Engineer: A leucine on one helix of the target, a putative tail assembly protein, sits against this nanobody's CDR1 and CDR2. Both chains are numbered sequentially, without an antibody scheme.

The target is: MITPSGAVPLLKRPFVHGVWDCWAVCEEWYQREWGLEFESFQRADCWWESADSTSLYEANYAAAGFEQVDTPQRGDMIVMEVGRTAHPNHAGIYLGTEPALPGEDSGVFGPGPFVLHHLYGRPSEVIVYGGPWLQRTRLILRHKEAR

The starting nanobody is: QVQLQESGGGLVAAGGSLRLSCAASGNIKRIFAMGWYRQAPGKERELVASIILGIETNYADSVKGRFTISRDNAKNTVYLAMASLKPEDTAVYYCAAALLGSRRDYDSPEIDYDYWGQGTQVTVSS

Structure prediction before any mutation:
């Protein structure tokens, strides 16, 4: 399915490791909204995560141009822990109160705030960012070229 | 390390208003949640209000509709606006902060706060 702009939709993607995963939806959001390009990585789905719990975790997101912040704004990456892994393993894009994506109907209403994400084993979607999702938040990352 | 400085307490007549402030300093980019607690003489410390990531607010039932928590991100300050004050609101009010990245029980809505202020007295006269 192609959006009116000719791009592959961000929503309702099947989860496919290394192709359509939590990072891929974030990367494409940044490319489409801010024209950012990221180097291709041969890492796990969440390139900021390390199974070895290395001290280079912060260096990974800093190398991609991100810094940690404590209050989200539109375009920030919300880094979360899903399950009891003791490590961040999931991320999405904070949309603020405006859930709309260009050329796509998010299917969500209400005051928000919202996050675009692609959870393992589920279609990509926009969710309300509250309650348990707030509790699972481990980092908030802002790109140095945020607009 | 986060340091919390409370202000705005005092004596006020019943029905009156006060605004408490809690200024945070130090590694403030790691703050996940800030909250206000109070402790009256002879009672346990209780949650009054909390704000999580500047987004979600929670209130004790006894203060809903009368108290408002808010955060000024530019000043790294959390406020507790208290209106329609009652004598039973008399207590020492404490500011607290919890950090991002601390492991929490995701099945519990309770937040384990890492840092606490020294408290500010609020006294409501009848």
């Amino acid at each position: 399915m192609i959006t009116p702009s000719g791009a592959v939709p961000l929503l309702k993607r099947p989860f496919v490791h290394g192709v359509w995963d939590c990072w891929a939806v974030c990367e494409e959001w940044y490319q489409r909204e801010w024209g950012l390009e990221f180097e291709s990585f041969q890492r796990a789905d969440c390139w900021w995560e390390s199974a070895d719990s290395t001290s280079l975790y912060e260096a990974n997101y800093a190398a991609a141009g991100f810094e940690q912040v404590d209050t989200p704004q539109r375009g920030d990456m919300i880094v979360m822990e899903v399950g009891r892994t003791a490590h961040p393993n999931h991320a999405g894009i904070y949309l603020g109160t405006e859930p709309a994506l260009p050329g796509e109907d998010s299917g969500v209403f209400g005051p928000g705030p919202f996050v675009l994400h692609h959870l393992y084993g589920r279609p990509s979607e926009v969710i309300v960012y509250g309650g348990p999702w707030l509790q699972r938040t481990r980092l908030i990352l802002r790109h140095k070229e945020a607009r | 390390q986060v340091q919390l400085q409370e202000s705005g307490g005092g004596l006020v007549a019943a029905g009156g208003s006060l605004r408490l402030s809690c200024a945070a300093s130090g590694n403030i980019k790691r703050i996940f949640a800030m909250g206000w607690y109070r402790q009256a003489p002879g009672k346990e410390r209780e949650l009054v209000a909390s704000i999580i990531l500047g987004i979600e607010t929670n209130y004790a039932d006894s203060v809903k509709g009368r108290f408002t928590i808010s955060r000024d991100n530019a000043k790294n300050t959390v406020y507790l606006a208290m209106a329609s004050l009652k004598p039973e609101d008399t207590a020492v009010y404490y500011c607290a902060a919890a950090l991002l990245g601390s492991r929490r029980d995701y099945d519990s809505p309770e937040i384990d706060y890492d840092y606490w202020g020294q408290g500010t007295q609020v006294t409501v006269s009848s």

What holds them together?

Analyst: Every structure here, and every gain or loss, is a computed estimate rather than a measurement. That leucine, target Leu134, meets binder Phe32, Ile52 and Glu56. Binder Leu53 and Ile55 lie against target Tyr129, while CDR3 reaches target Glu81, Arg84 and Arg138.

Engineer: What does R103W do in CDR3?

Analyst: It is predicted to be harmful. Binder Arg103 has no stable target contact, yet with tryptophan the complex cannot be placed reliably. The contacts don't explain why.

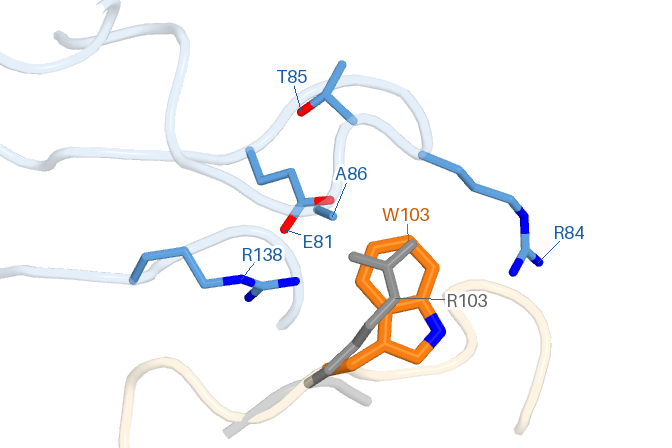
R103W near target Glu81, Arg84 and Arg138, with the old side chain gray, the new one orange and target residues blue. Here and below, any dashes link polar atoms that lie close in one sampled model; the text counts only contacts that most of the models share.

Engineer: And F32S+G101W, in CDR1 and CDR3?

Analyst: The prediction is harmful. Binder Phe32 covers target Leu134, and Gly101 makes a backbone hydrogen bond to target Arg138. The variant's pose is uncertain. Serine may cover too little, or tryptophan may crowd the backbone.

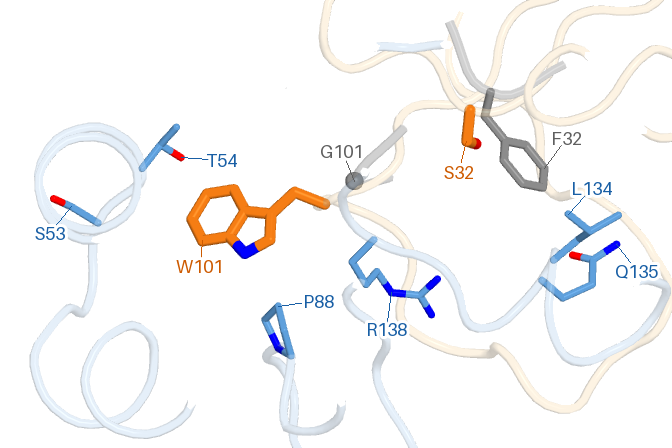
F32S+G101W with target Leu134, Gln135 and Arg138.

Engineer: How about K29Y+I111L, in the same loops?

Analyst: This pair is predicted to be harmful. Binder Lys29 only grazes target Val69 and Asp70, and Ile111 brushes target Gln135. No dependable pose emerges afterward, which such light contacts hardly explain.

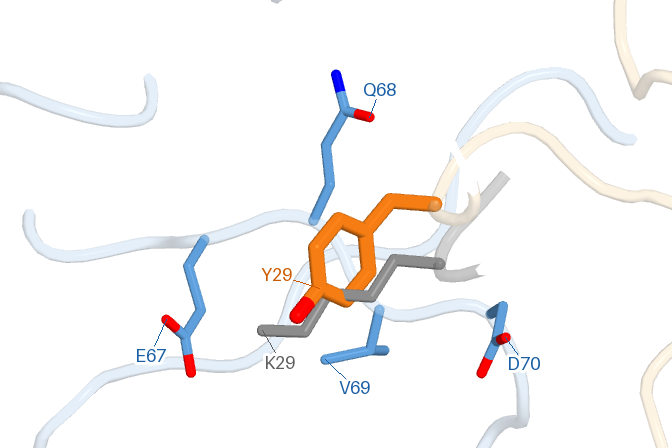
K29Y with target Glu67, Gln68, Val69 and Asp70.

Engineer: What about L100F+S108N in CDR3?

Analyst: It is predicted to be helpful and becomes the baseline. Where binder Leu100 skims the surface, Phe100 rests against target Asp70, Arg138, Leu139 and Ile140, with a backbone hydrogen bond to Arg138. Position 108 goes from no lasting contact to brushing target Gln135. Binder Arg30 gains a salt bridge to target Glu58, and Ile55 trades target Tyr94 and Pro113 for Leu134. The broad ring plausibly fills the space better, though this round doesn't isolate it.

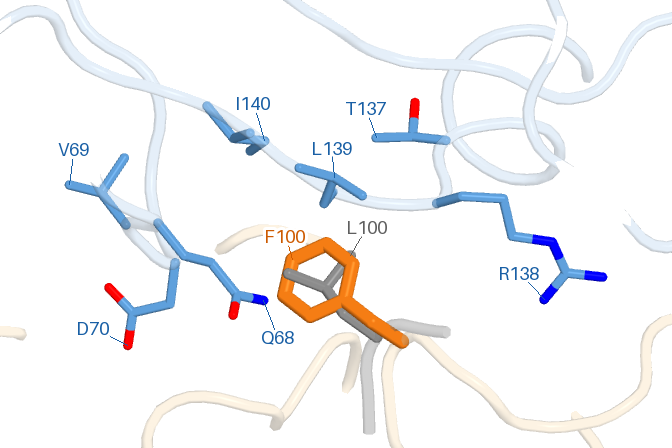
L100F with target Asp70, Arg138, Leu139 and Ile140.

Engineer: How does L53I+Y106F fare, in CDR2 and CDR3?

Analyst: It is predicted to be very harmful. Binder Leu53 nestles among target Tyr129, Leu134, Thr137 and Ile140, while Tyr106 hydrogen-bonds to target Glu81. The variant has no trustworthy pose. Isoleucine branches nearer the backbone and phenylalanine lacks the hydroxyl, so either could be responsible.

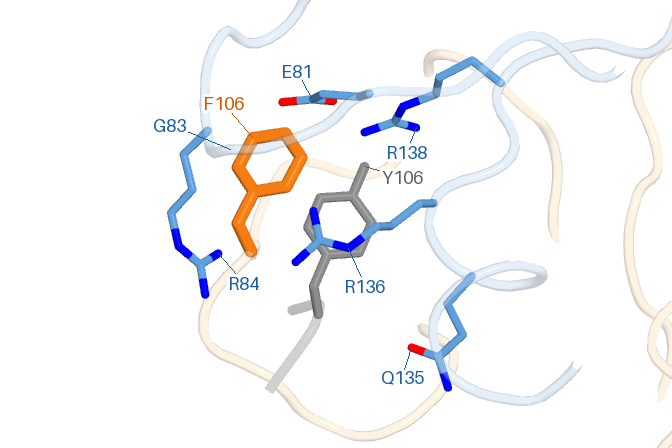
Y106F, laid onto the earlier design's pose, with target Glu81, Gln135 and Arg136.

Engineer: And R104W+P109H in CDR3?

Analyst: Together they are predicted to be harmful. Binder Arg104 hydrogen-bonds to the backbone of target Gln135 and Thr137, despite the like charge of target Arg138 nearby. Trp104 lies against Leu134 and Gln135, bonding only to Gln135, and His109 loses proline's backbone bond to that residue. Binder Tyr106 gains target Gly131, but Phe32 and Ile52 leave Leu134 and the Arg30 salt bridge disappears. The new packing may come at the other loops' expense.

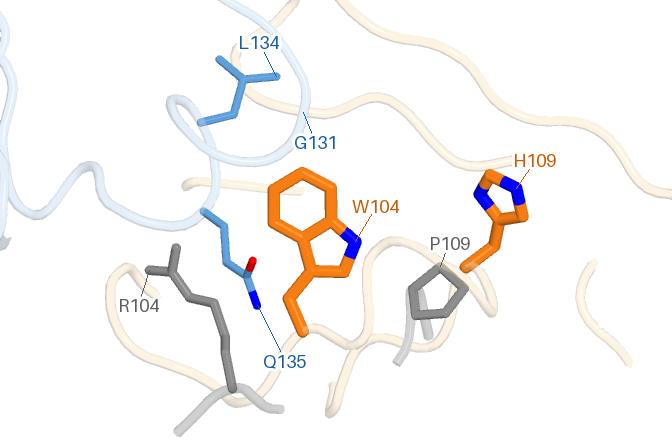
R104W+P109H, with the old binder laid onto the new pose, beside target Gly131, Leu134 and Gln135.

Engineer: What does I28V+I52R do in CDR1 and CDR2?

Analyst: The predicted effect is strongly harmful. Binder Ile28 has only a glancing contact with target Asp70, whereas Ile52 sits against target Leu134. The pose becomes unreliable. A charge beside that leucine is a plausible cause, though valine may contribute.

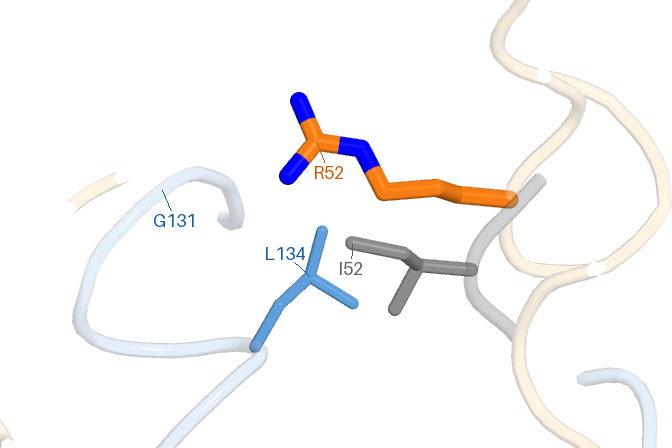
I52R with target Gly131 and Leu134.

Engineer: And I52K+L53Q in CDR2?

Analyst: It too is predicted to be very harmful. Nonpolar side chains on target Leu134 and its neighbours become charged or polar, and no convincing pose remains. The patch probably offers little to compensate for burying such groups.

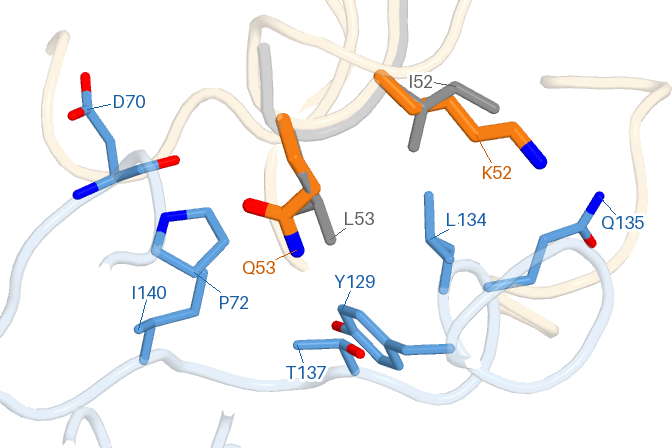
I52K+L53Q, laid onto the earlier design's pose, with target Tyr129, Leu134, Thr137 and Ile140.

Engineer: What about Y106A in CDR3?

Analyst: That substitution is predicted to be harmful. Binder Tyr106 lies along target Glu81, Gln135 and Arg136 and hydrogen-bonds to Glu81. Alanine keeps only Arg136, suggesting that tyrosine's reach and hydroxyl are useful here.

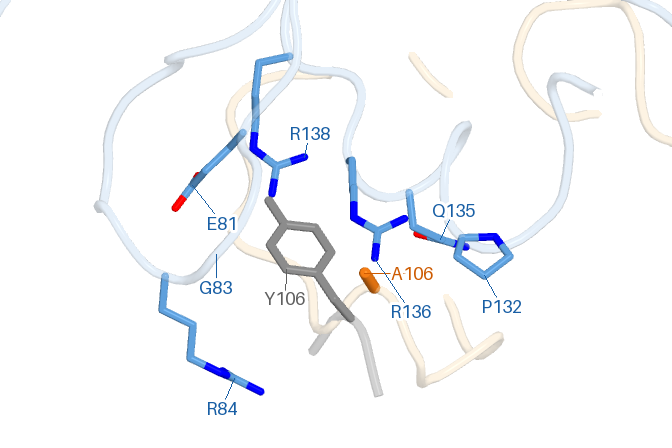
Y106A with target Glu81, Gln135 and Arg136.

Engineer: How does M34N+R103G fare, in CDR1 and CDR3?

Analyst: Harmful is the prediction. Neither position holds the target before or after. Framework Arg71 gains a hydrogen bond to target Thr71, but the binder loses the links from Arg30 to Glu58, Arg104 to Gln135 and Tyr106 to Glu81. The effect looks indirect, perhaps through loop shape.

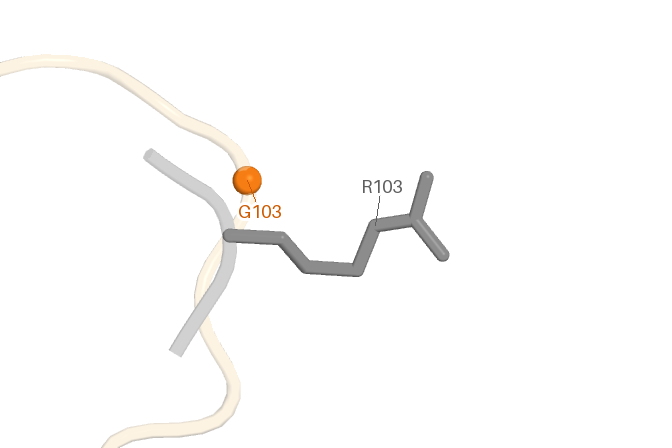
R103G, with no target residue close enough to draw.

Engineer: And F100R in CDR3?

Analyst: It is predicted to be severely harmful. Binder Phe100 spans target Asp70 and Arg138 through Ile140, and arginine leaves the pose unresolved. Although it could pair with Asp70, its charge probably suits Arg138 and the nonpolar neighbours poorly.

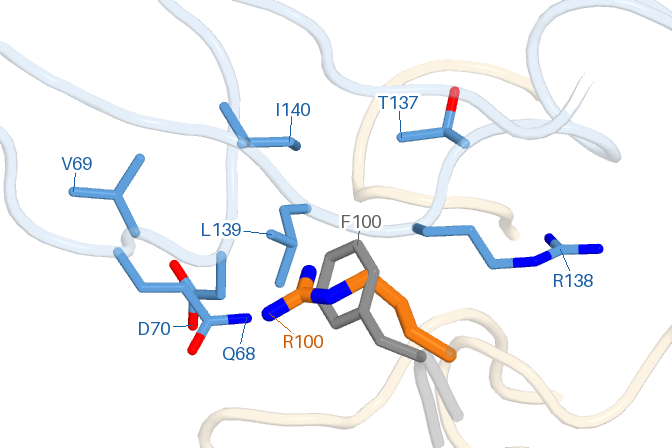
F100R with target Asp70, Arg138, Leu139 and Ile140.

Engineer: What does E56F+R103K do in CDR2 and CDR3?

Analyst: The pair is predicted to be helpful and is carried forward. Binder Glu56 touches target Leu134 and hydrogen-bonds to the backbone of Gly131. Phe56 gives up that bond but covers target Pro113, Tyr129 and Leu134, while binder Ile55 releases Tyr129 and Leu134. Binder Leu53 and Asn108 gain backbone bonds to target Thr71 and Gln135, respectively. Position 103 still makes no stable contact. A ring seems suited to this nonpolar patch, but lysine's share is unknown.

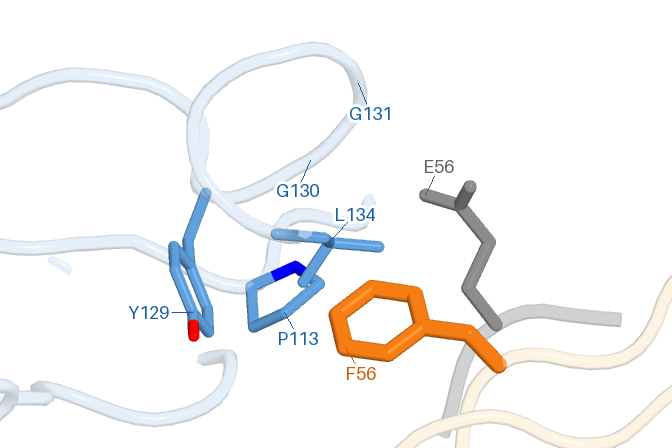
E56F with target Pro113, Tyr129, Gly131 and Leu134.

Engineer: How about M34L+I52P, in CDR1 and CDR2?

Analyst: This is predicted to be helpful and gives the new baseline. Binder Pro52 keeps isoleucine's contact with target Leu134, and position 34 stays off the target. Binder Ile55 regains target Tyr94, and Phe56 adds Gly130. Unlike arginine or lysine, proline is nonpolar, and it may steady CDR2, though Leu34 could also contribute.

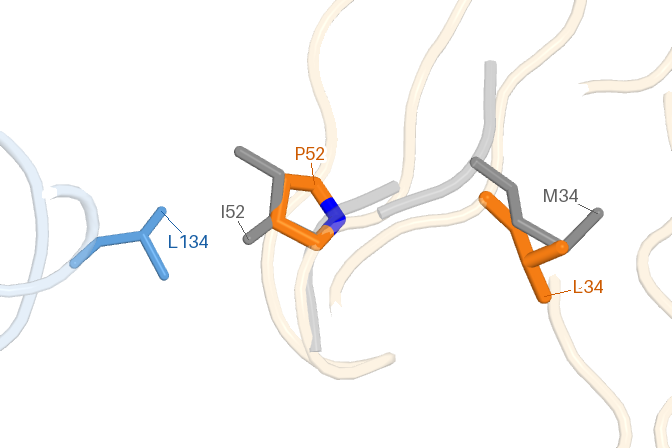
M34L+I52P with target Leu134.

Engineer: And F32W in CDR1?

Analyst: It is predicted to be very harmful. Tryptophan meets target Leu134 just as phenylalanine does, but hydrogen bonds vanish from binder Arg30 to target Gln68 and from Arg104 to target Thr137. The larger ring may push neighbouring loops out of position.

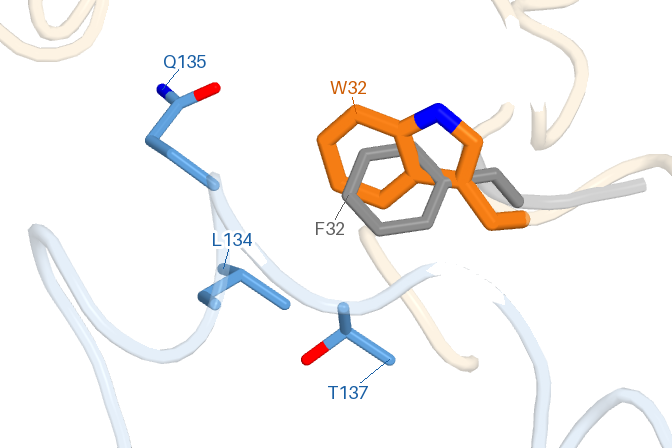
F32W with target Leu134, Gln135 and Thr137.

Engineer: What does P109D do in CDR3?

Analyst: The substitution is predicted to be helpful and is kept. Binder Pro109's backbone bond to target Gln135 gives way to a faint touch, and Arg30 loses its bond to target Gln68. However, binder Phe100 adds contact with target Thr137, and both it and Ser102 gain backbone bonds to target Arg138. Aspartate may let the loop settle differently, though the round with histidine suggests that removing proline is no guarantee.

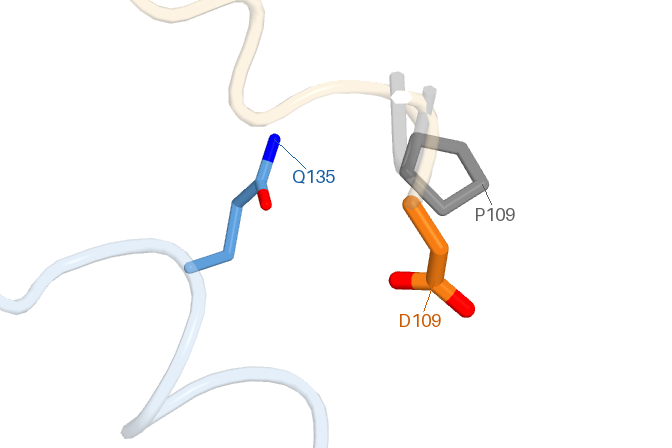
P109D with target Gln135.

Engineer: Which design comes out best overall?

Analyst: The one carrying M34L+I52P+E56F+L100F+R103K+S108N+P109D, which is predicted to be far better than the start, with a confidently modelled interface.

Its sequence is: QVQLQESGGGLVAAGGSLRLSCAASGNIKRIFALGWYRQAPGKERELVASIPLGIFTNYADSVKGRFTISRDNAKNTVYLAMASLKPEDTAVYYCAAALFGSKRDYDNDEIDYDYWGQGTQVTVSS

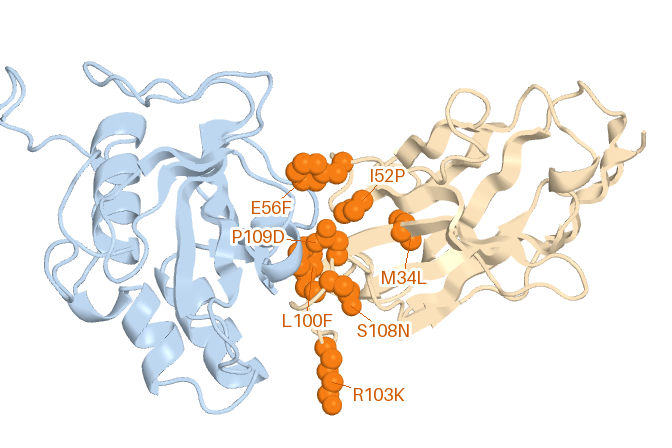
The whole final complex, with the target pale blue, the binder pale orange and side chains that differ from the start as orange spheres.

Engineer: So what does this target want from a binder?

Analyst: The predictions favor nonpolar cover around target Leu134 and Tyr129, supplied by binder Phe32, Pro52, Leu53 and Phe56. They favor phenylalanine at binder position 100, with the backbone of residues 100 to 102 bonding to target Arg138. Polar contacts complete the interface: binder Tyr106 to target Glu81, Arg104 to the backbone of Gln135 and Thr137, and salt bridges from binder Arg30, Arg71 and Asp107 to target Glu58, Asp70 and Arg84, respectively.

They disfavor tryptophan at binder position 32 or 103, arginine at 100 and alanine at 106. On the less certain evidence of paired substitutions, they also argue against positive charge at 52 and a polar side chain at 53.